Side-chain replacements in a minibinder for the ribonuclease P protein

The target is the protein component of ribonuclease P from Alphaproteobacteria, part of the enzyme that trims the 5′ ends of precursor transfer RNAs. Its binding site combines a patch of β-sheet with neighbouring helices and loops.

Target sequence: MDIQTIKKRRDFLKGNNAPYAAMPSVVVQSYLRTDEVVKTDDSIMMGITCSKKVGNAVTRNRAKRRLREAGKIVLKGIGLKKTNYIFIARKAVTVKVRFTELCNDIEVGIKTIHEREAGQ

The starting binder is a helical protein of 89 residues: DKDLYKAIAKELKDLENRLDELEKKTTDEKMKEEIKDAKDFAKQIKALLAKAAKAADSADPKELKEYFEFKLDRLEASVEDLEDELAKQ

Computed backbone of the complex, before any changes:
């Protein structure tokens, strides 16, 4: 299982209207990569959004690191191939919450999106 | 409600102005493409905002605020990354 980082800004921004789940410590978004001839890349990809509203550079780097680590753990278990996942830091909470709660919020958020898309 | 839409629109306009400034300053073609992608995202947010404003009475203000806040956060982070990238050139 190989979790990769979204590299192109265009790919990162494609999820404007994609399904999302606003969890207490993170906002989760996901979408399938289907809009181009991506014939060979079925990897699970992750992107992290952390604007300057979250805090200074030290705080933002901590938030990004926590989201990256928590995201890898969760996506290794439940990530879907050919899917981009976006984790959006929330002011104050993403940095402060217990790591296990951050992982749980990511997991519940992803499952909520998956169930919403599958159950209909 | 009205104040919420005005605040969102102002933040979006500020981000659009920052993208315009980046476009004027950069000579890097790859960066110009990335700026264009961010501008397209901003246009999508603007269209969604206009649509939400027409349906104002049917939307929960809390849900509306959260909906646009994370979109603006995504755009702002992209603008900030581009500004940081330009500063390194």
């Amino acid at each position: 299982m190989d979790i990769q980082t979204i590299k192109k800004r265009r790919d990162f921004l494609k999820g404007n209207n994609a399904p999302y789940a606003a969890m207490p410590s993170v906002v989760v978004q996901s979408y399938l990569r289907t809009d181009e001839v991506v014939k060979t890349d079925d990897s699970i990809m992750m992107g992290i959004t952390c604007s300057k509203k979250v805090g200074n550079a030290v705080t933002r780097n901590r938030a990004k690191r926590r989201l990256r680590e928590a995201g890898k753990i969760v996506l290794k278990g439940i990530g879907l191939k050919k899917t981009n996942y976006i984790f959006i830091a929330r002011k104050a909470v993403t940095v402060k919450v217990r790591f296990t709660e951050l992982c749980n919020d990511i997991e519940v958020g992803i499952k909520t999106i998956h169930e919403r898309e599958a159950g209909q | 409600d009205k104040d919420l839409y005005k605040a969102i629109a102002k933040e979006l306009k500020d981000l659009e102005n920052r993208l315009d400034e980046l476009e004027k300053k950069t000579t890097d073609e790859k960066m110009k493409e990335e700026i264009k992608d961010a501008k397209d995202f901003a246009k999508q947010i603007k269209a969604l905002l206009a649509k939400a404003a027409k349906a104002a009475d049917s939307a929960d203000p809390k849900e509306l605020k959260e909906y646009f806040e994370f979109k603006l956060d995504r755009l702002e982070a992209s603008v900030e990354d581009l500004e940081d990238e330009l500063a390194k050139q």

Every structure and every effect on binding described here is predicted by computation, not measured.

On the target, helices present the basic residues Arg9, Arg10, Lys52 and Lys53, along with Phe12, Leu13 and Gly15. Strands supply Tyr20, Val27, Gln29, Thr49 and Ile88, and loops add Asn16, Ser51 and Arg90. The binder meets this surface mainly with its second and third helices. Each trial changes the best design so far, initially the starting binder, and is compared with it. Replacements always refer to the binder.

Trial 1 combines Glu34Thr in helix 2 with Asp73Ala in helix 3, and is predicted to be harmful. Glu34 forms a salt bridge with the target's Arg9, and Asp73 forms one with its Lys53. With both carboxylates gone, the binder cannot be placed reliably. Lost charge pairing is a likely cause, although the two effects cannot be separated.

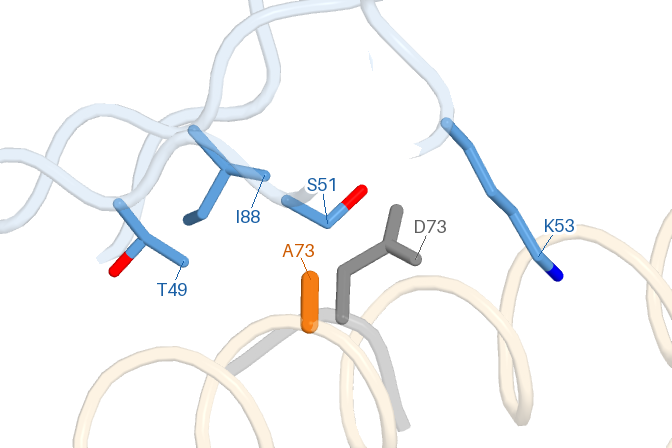
Asp73Ala near target Thr49, Ser51, Lys53 and Ile88, with the old side chain gray, the new one orange and target residues blue. The close-ups each come from a single predicted structure, whose polar contacts are dashed; only those that persist from model to model count as bonds in the text.

Trial 2, Gln44Asn in helix 2, is predicted to be harmless. The shorter amide still lies against the target's Asn16 and hydrogen-bonds to it, while the binder's Phe41 gains a backbone hydrogen bond to the same residue. With no overall advantage, Gln44 stays.

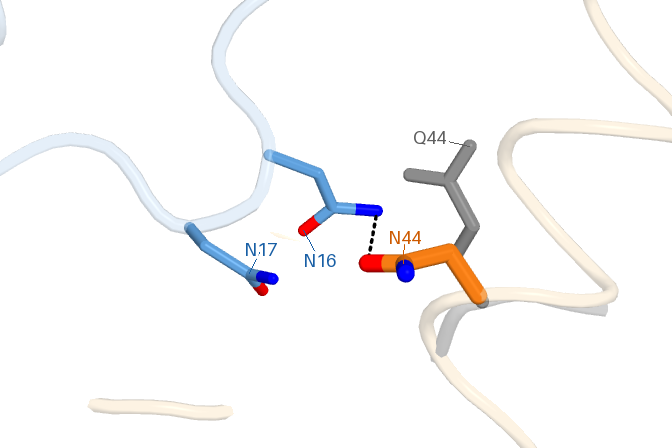
Gln44Asn beside target Asn16 and Asn17.

In trial 3, Phe41Tyr in helix 2 ranks lower. The phenyl ring rests on the target's Leu13 and Asn16, whereas the tyrosine variant finds no dependable binding position. Only a hydroxyl has been added, which suggests little tolerance here for extra size or polarity.

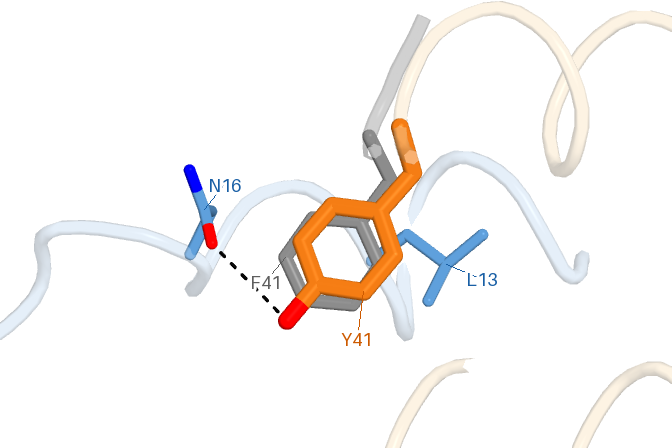
Phe41Tyr beside target Leu13 and Asn16.

Trial 4 pairs Glu34Val with Glu66Leu in helix 3, for a predicted loss. Valine cannot reproduce the salt bridge to target Arg9, and Glu66 had only grazed target Ala22 and Arg90. The resulting complex is too uncertain to inspect, so Glu34 is a suspect on chemical grounds alone.

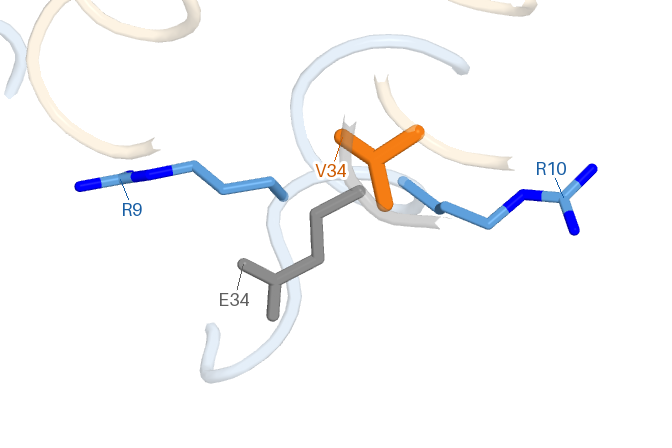
Glu34Val near target Arg9 and Arg10.

Trial 5 makes Glu34His by itself and is disfavored by the calculation. The glutamate's packing and salt bridge with target Arg9 give way to an ill-defined complex. Histidine, like threonine and valine, lacks a negative charge, so all three results are consistent with a need for an acid opposite this arginine.

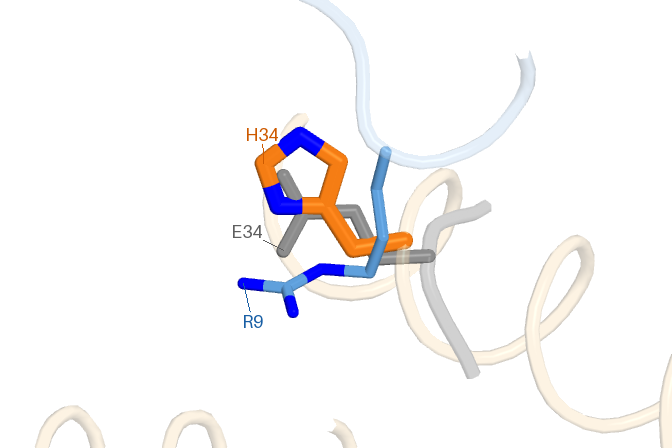
Glu34His beside target Arg9.

Trial 6, Phe70Met with Glu80Asp, both in helix 3, leaves the ranking about level. Methionine keeps the ring's contacts with target Tyr20 and Val27 and also reaches Gln29 and Ile88. Aspartate retains the hydrogen bond to the backbone of target Lys52 but no longer packs against Ser51. The effects may be small or may cancel, and neither replacement is kept.

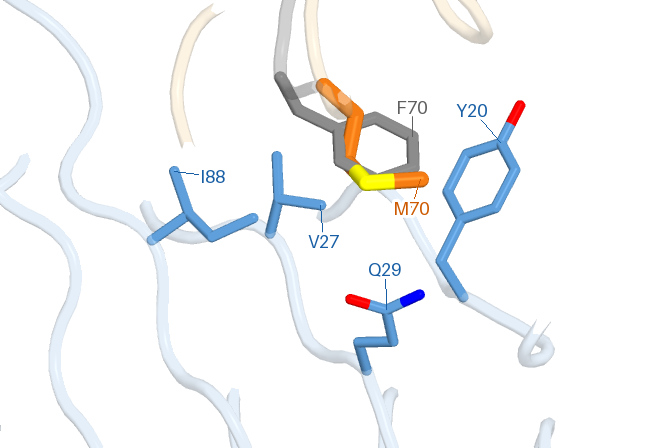
Phe70Met among target Tyr20, Val27, Gln29 and Ile88.

Leu48Ser in helix 2, trial 7, is predicted to be neutral. Both side chains merely brush the target's Asn16 and Asn17, so this peripheral position probably contributes little. Leucine remains.

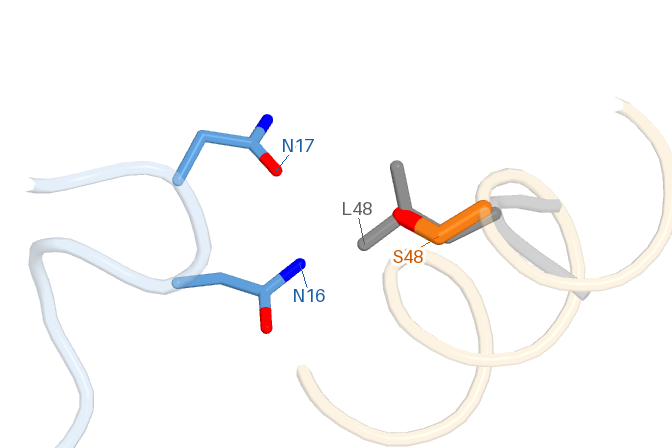
Leu48Ser near target Asn16 and Asn17.

Trial 8 combines Arg74Ile and Leu82Met in helix 3, and gives a large predicted gain. Arg74 hydrogen-bonds to the target's Gln29 and to the backbone of its Phe12 and Gly15, and lies across Thr49 and Ile88. Isoleucine keeps only the contact with Ile88. Met82 rests on target Arg9, as leucine did.

A design can therefore lose hydrogen bonds and still rank higher. One interpretation is that burying a positive charge against a basic protein costs more than those bonds repay, while isoleucine suits the nonpolar sheet. Methionine may also contribute, since neither replacement is tested alone. Both enter the best design so far.

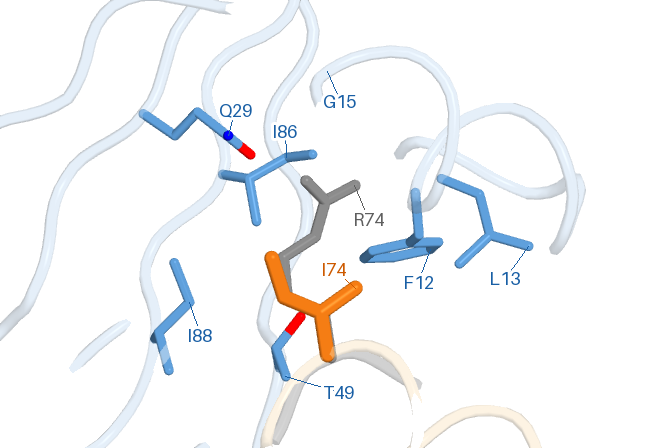
Arg74Ile among target Phe12, Gly15, Gln29, Thr49 and Ile88.

In trial 9, Ala77Gly with Asp81Tyr, both in helix 3, ranks far lower. Ala77 sits against target Ser51 and Asp81 forms a salt bridge with target Arg9, but the variant has no well-defined placement. Glycine tends to weaken helices, and tyrosine exchanges a charge for bulk. Either could be responsible.

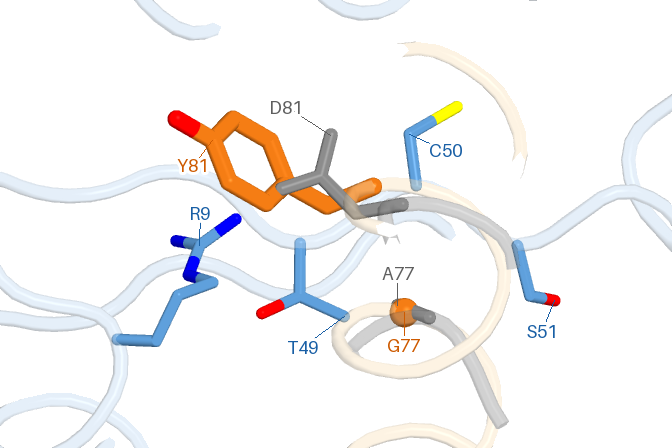
Ala77Gly and Asp81Tyr near target Arg9, Thr49 and Ser51.

Trial 10, Phe41Lys with Leu48Thr, is predicted to be very harmful. Lysine still touches target Leu13 and Asn16, while Thr48 has no lasting contact. The binder's Gln44 and Lys71 both lose hydrogen bonds to Asn16. Because serine was tolerated at position 48, the charge placed against Leu13 is the likelier cause, though it is not isolated.

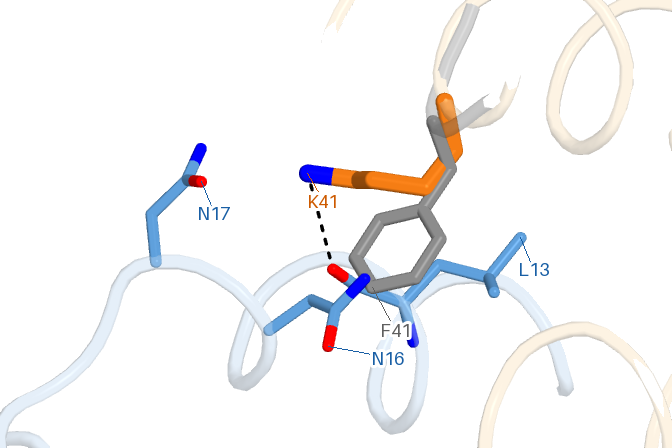
Phe41Lys beside target Leu13, Asn16 and Asn17.

Trial 11, Asp37Ile in helix 2, brings a predicted loss. In the best design so far, Asp37 packs against target Arg10 and forms a salt bridge with it. Isoleucine keeps the packing and adds a contact with target Leu13, which apparently does not make up for the lost charge pair.

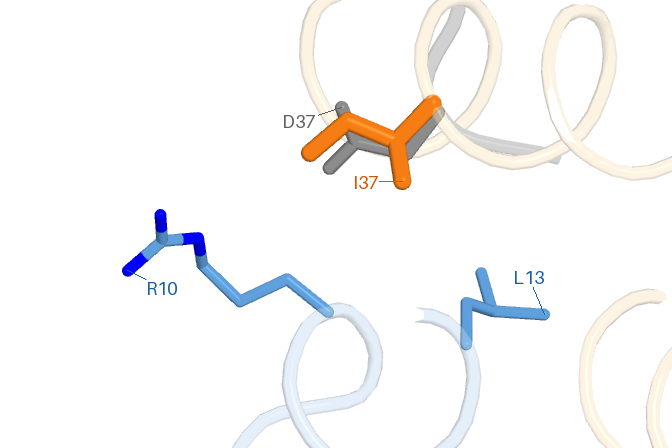
Asp37Ile beside target Arg10 and Leu13.

Ala77Asp, trial 12, ranks about the same. The side chain's contact shifts from target Ser51 to Thr49, and the binder's Phe70 now reaches Ile88. The new acid forms no salt bridge, suggesting that negative charge is not helpful merely because the target is basic. Alanine is retained.

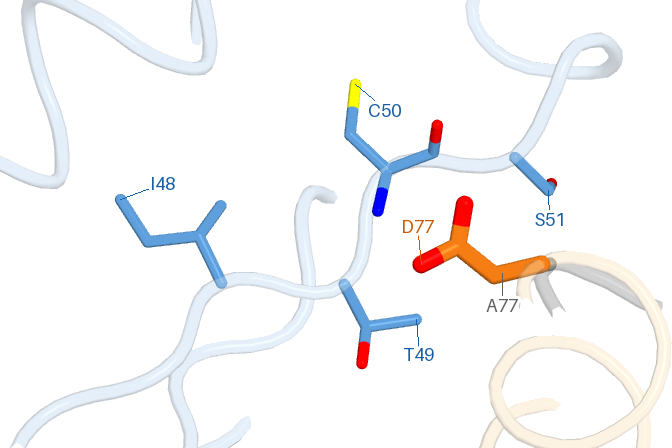
Ala77Asp near target Thr49 and Ser51.

In trial 13, Phe70Tyr is predicted to be harmless. Either ring lies on target Tyr20 and Val27, so this position seems to have room for the hydroxyl that position 41 did not accept. The replacement brings no gain and is set aside.

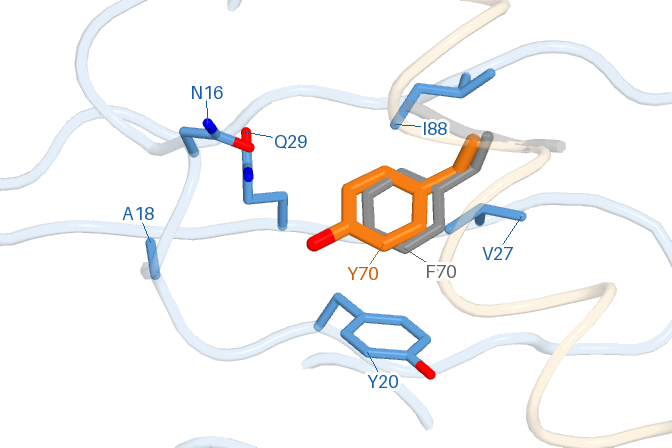
Phe70Tyr near target Tyr20, Val27, Gln29 and Ile88.

Trial 14, Phe41Asp, is strongly disfavored by the calculation. Aspartate still touches target Leu13 and Asn16, and even hydrogen-bonds to the latter. However, the binder's Gln44 switches its hydrogen bond from Asn16 to Asn17, and Lys71 exchanges its bond to Asn16 for one involving backbone. A small charged group is probably a poor cover for Leu13.

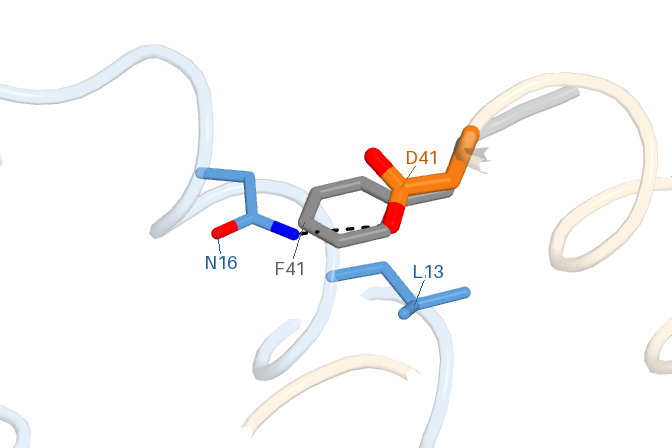
Phe41Asp beside target Leu13 and Asn16.

Trial 15, Phe41Trp, produces a large predicted loss. Tryptophan preserves the contacts with target Leu13 and Asn16 and adds Gly15, so contacts alone do not explain the result. Taken together, the four substitutes suggest that both the size and the nonpolar character of phenylalanine matter.

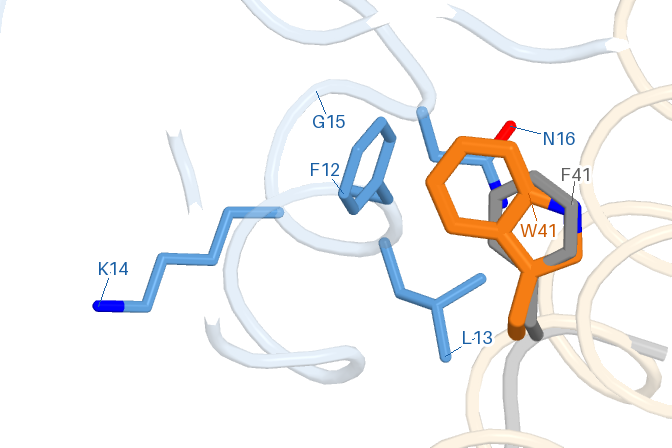
Phe41Trp beside target Leu13, Gly15 and Asn16.

Trial 16, Lys71Gln in helix 3, is predicted to be helpful. Lysine hydrogen-bonds to the side chain and backbone of target Asn16, whereas glutamine only skims Gly15, Asn16 and Gln29. The binder's Tyr67 now bonds to the Asn16 backbone. The gain may reflect this new partnership or the removal of positive charge facing a basic target. Gln71 joins the best design so far.

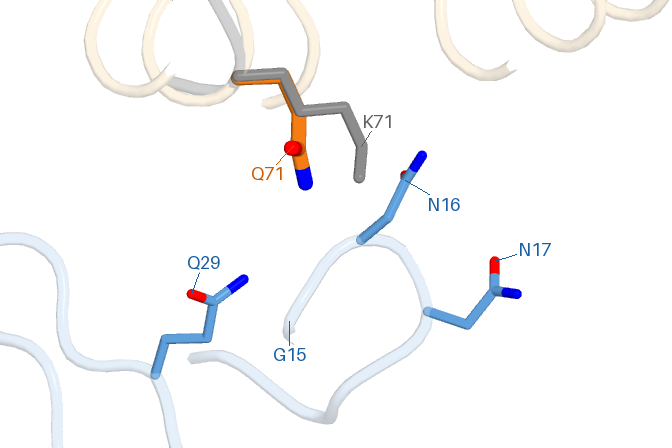
Lys71Gln near target Gly15, Asn16 and Gln29.

Trial 17 repeats Gln44Asn in this altered setting, and the ranking is essentially unchanged. Both amides pack against target Asn16 and hydrogen-bond to it, so glutamine is kept.

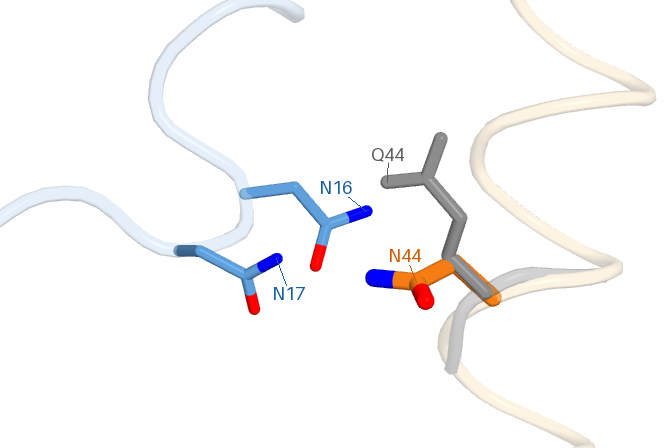
Gln44Asn next to target Asn16 and Asn17.

The best design overall carries Lys71Gln, Arg74Ile and Leu82Met. It ranks far higher than the starting binder, and its interface is predicted with confidence.

Final sequence: DKDLYKAIAKELKDLENRLDELEKKTTDEKMKEEIKDAKDFAKQIKALLAKAAKAADSADPKELKEYFEFQLDILEASVEDMEDELAKQ

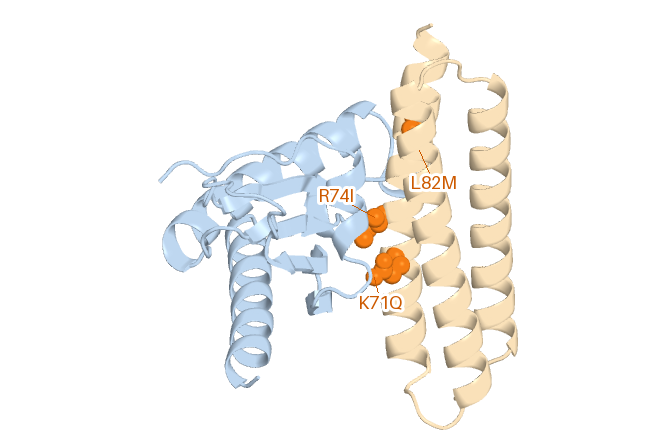
The final complex, with the target pale blue, the binder pale orange and side chains that differ from the start as orange spheres.

For this target, the predictions favor a nonpolar centre bordered by well-placed acids. Phenylalanine is preferred at binder position 41, against target Leu13 and Asn16. Position 70 accepts either phenylalanine or tyrosine over target Tyr20 and Val27. Isoleucine at 74, on target Ile88, is favored in combination with methionine at 82, on Arg9. Around target Asn16, the favored partners are neutral and polar: Tyr67, an amide at 44 and glutamine at 71.

Among the binder's acids, Glu34 and Asp37 have the clearest support, pairing with target Arg9 and Arg10. The final model also pairs Asp81 and Glu85 with Arg9, Asp84 with Lys52, Glu66 with Arg90, and Glu11, Asp73 and Glu76 with Lys53, although none of these is tested singly. The predictions argue against removing acids that face arginines, placing larger or more polar groups at 41, and keeping positive charge at 71 and probably 74, even when it supplies hydrogen bonds.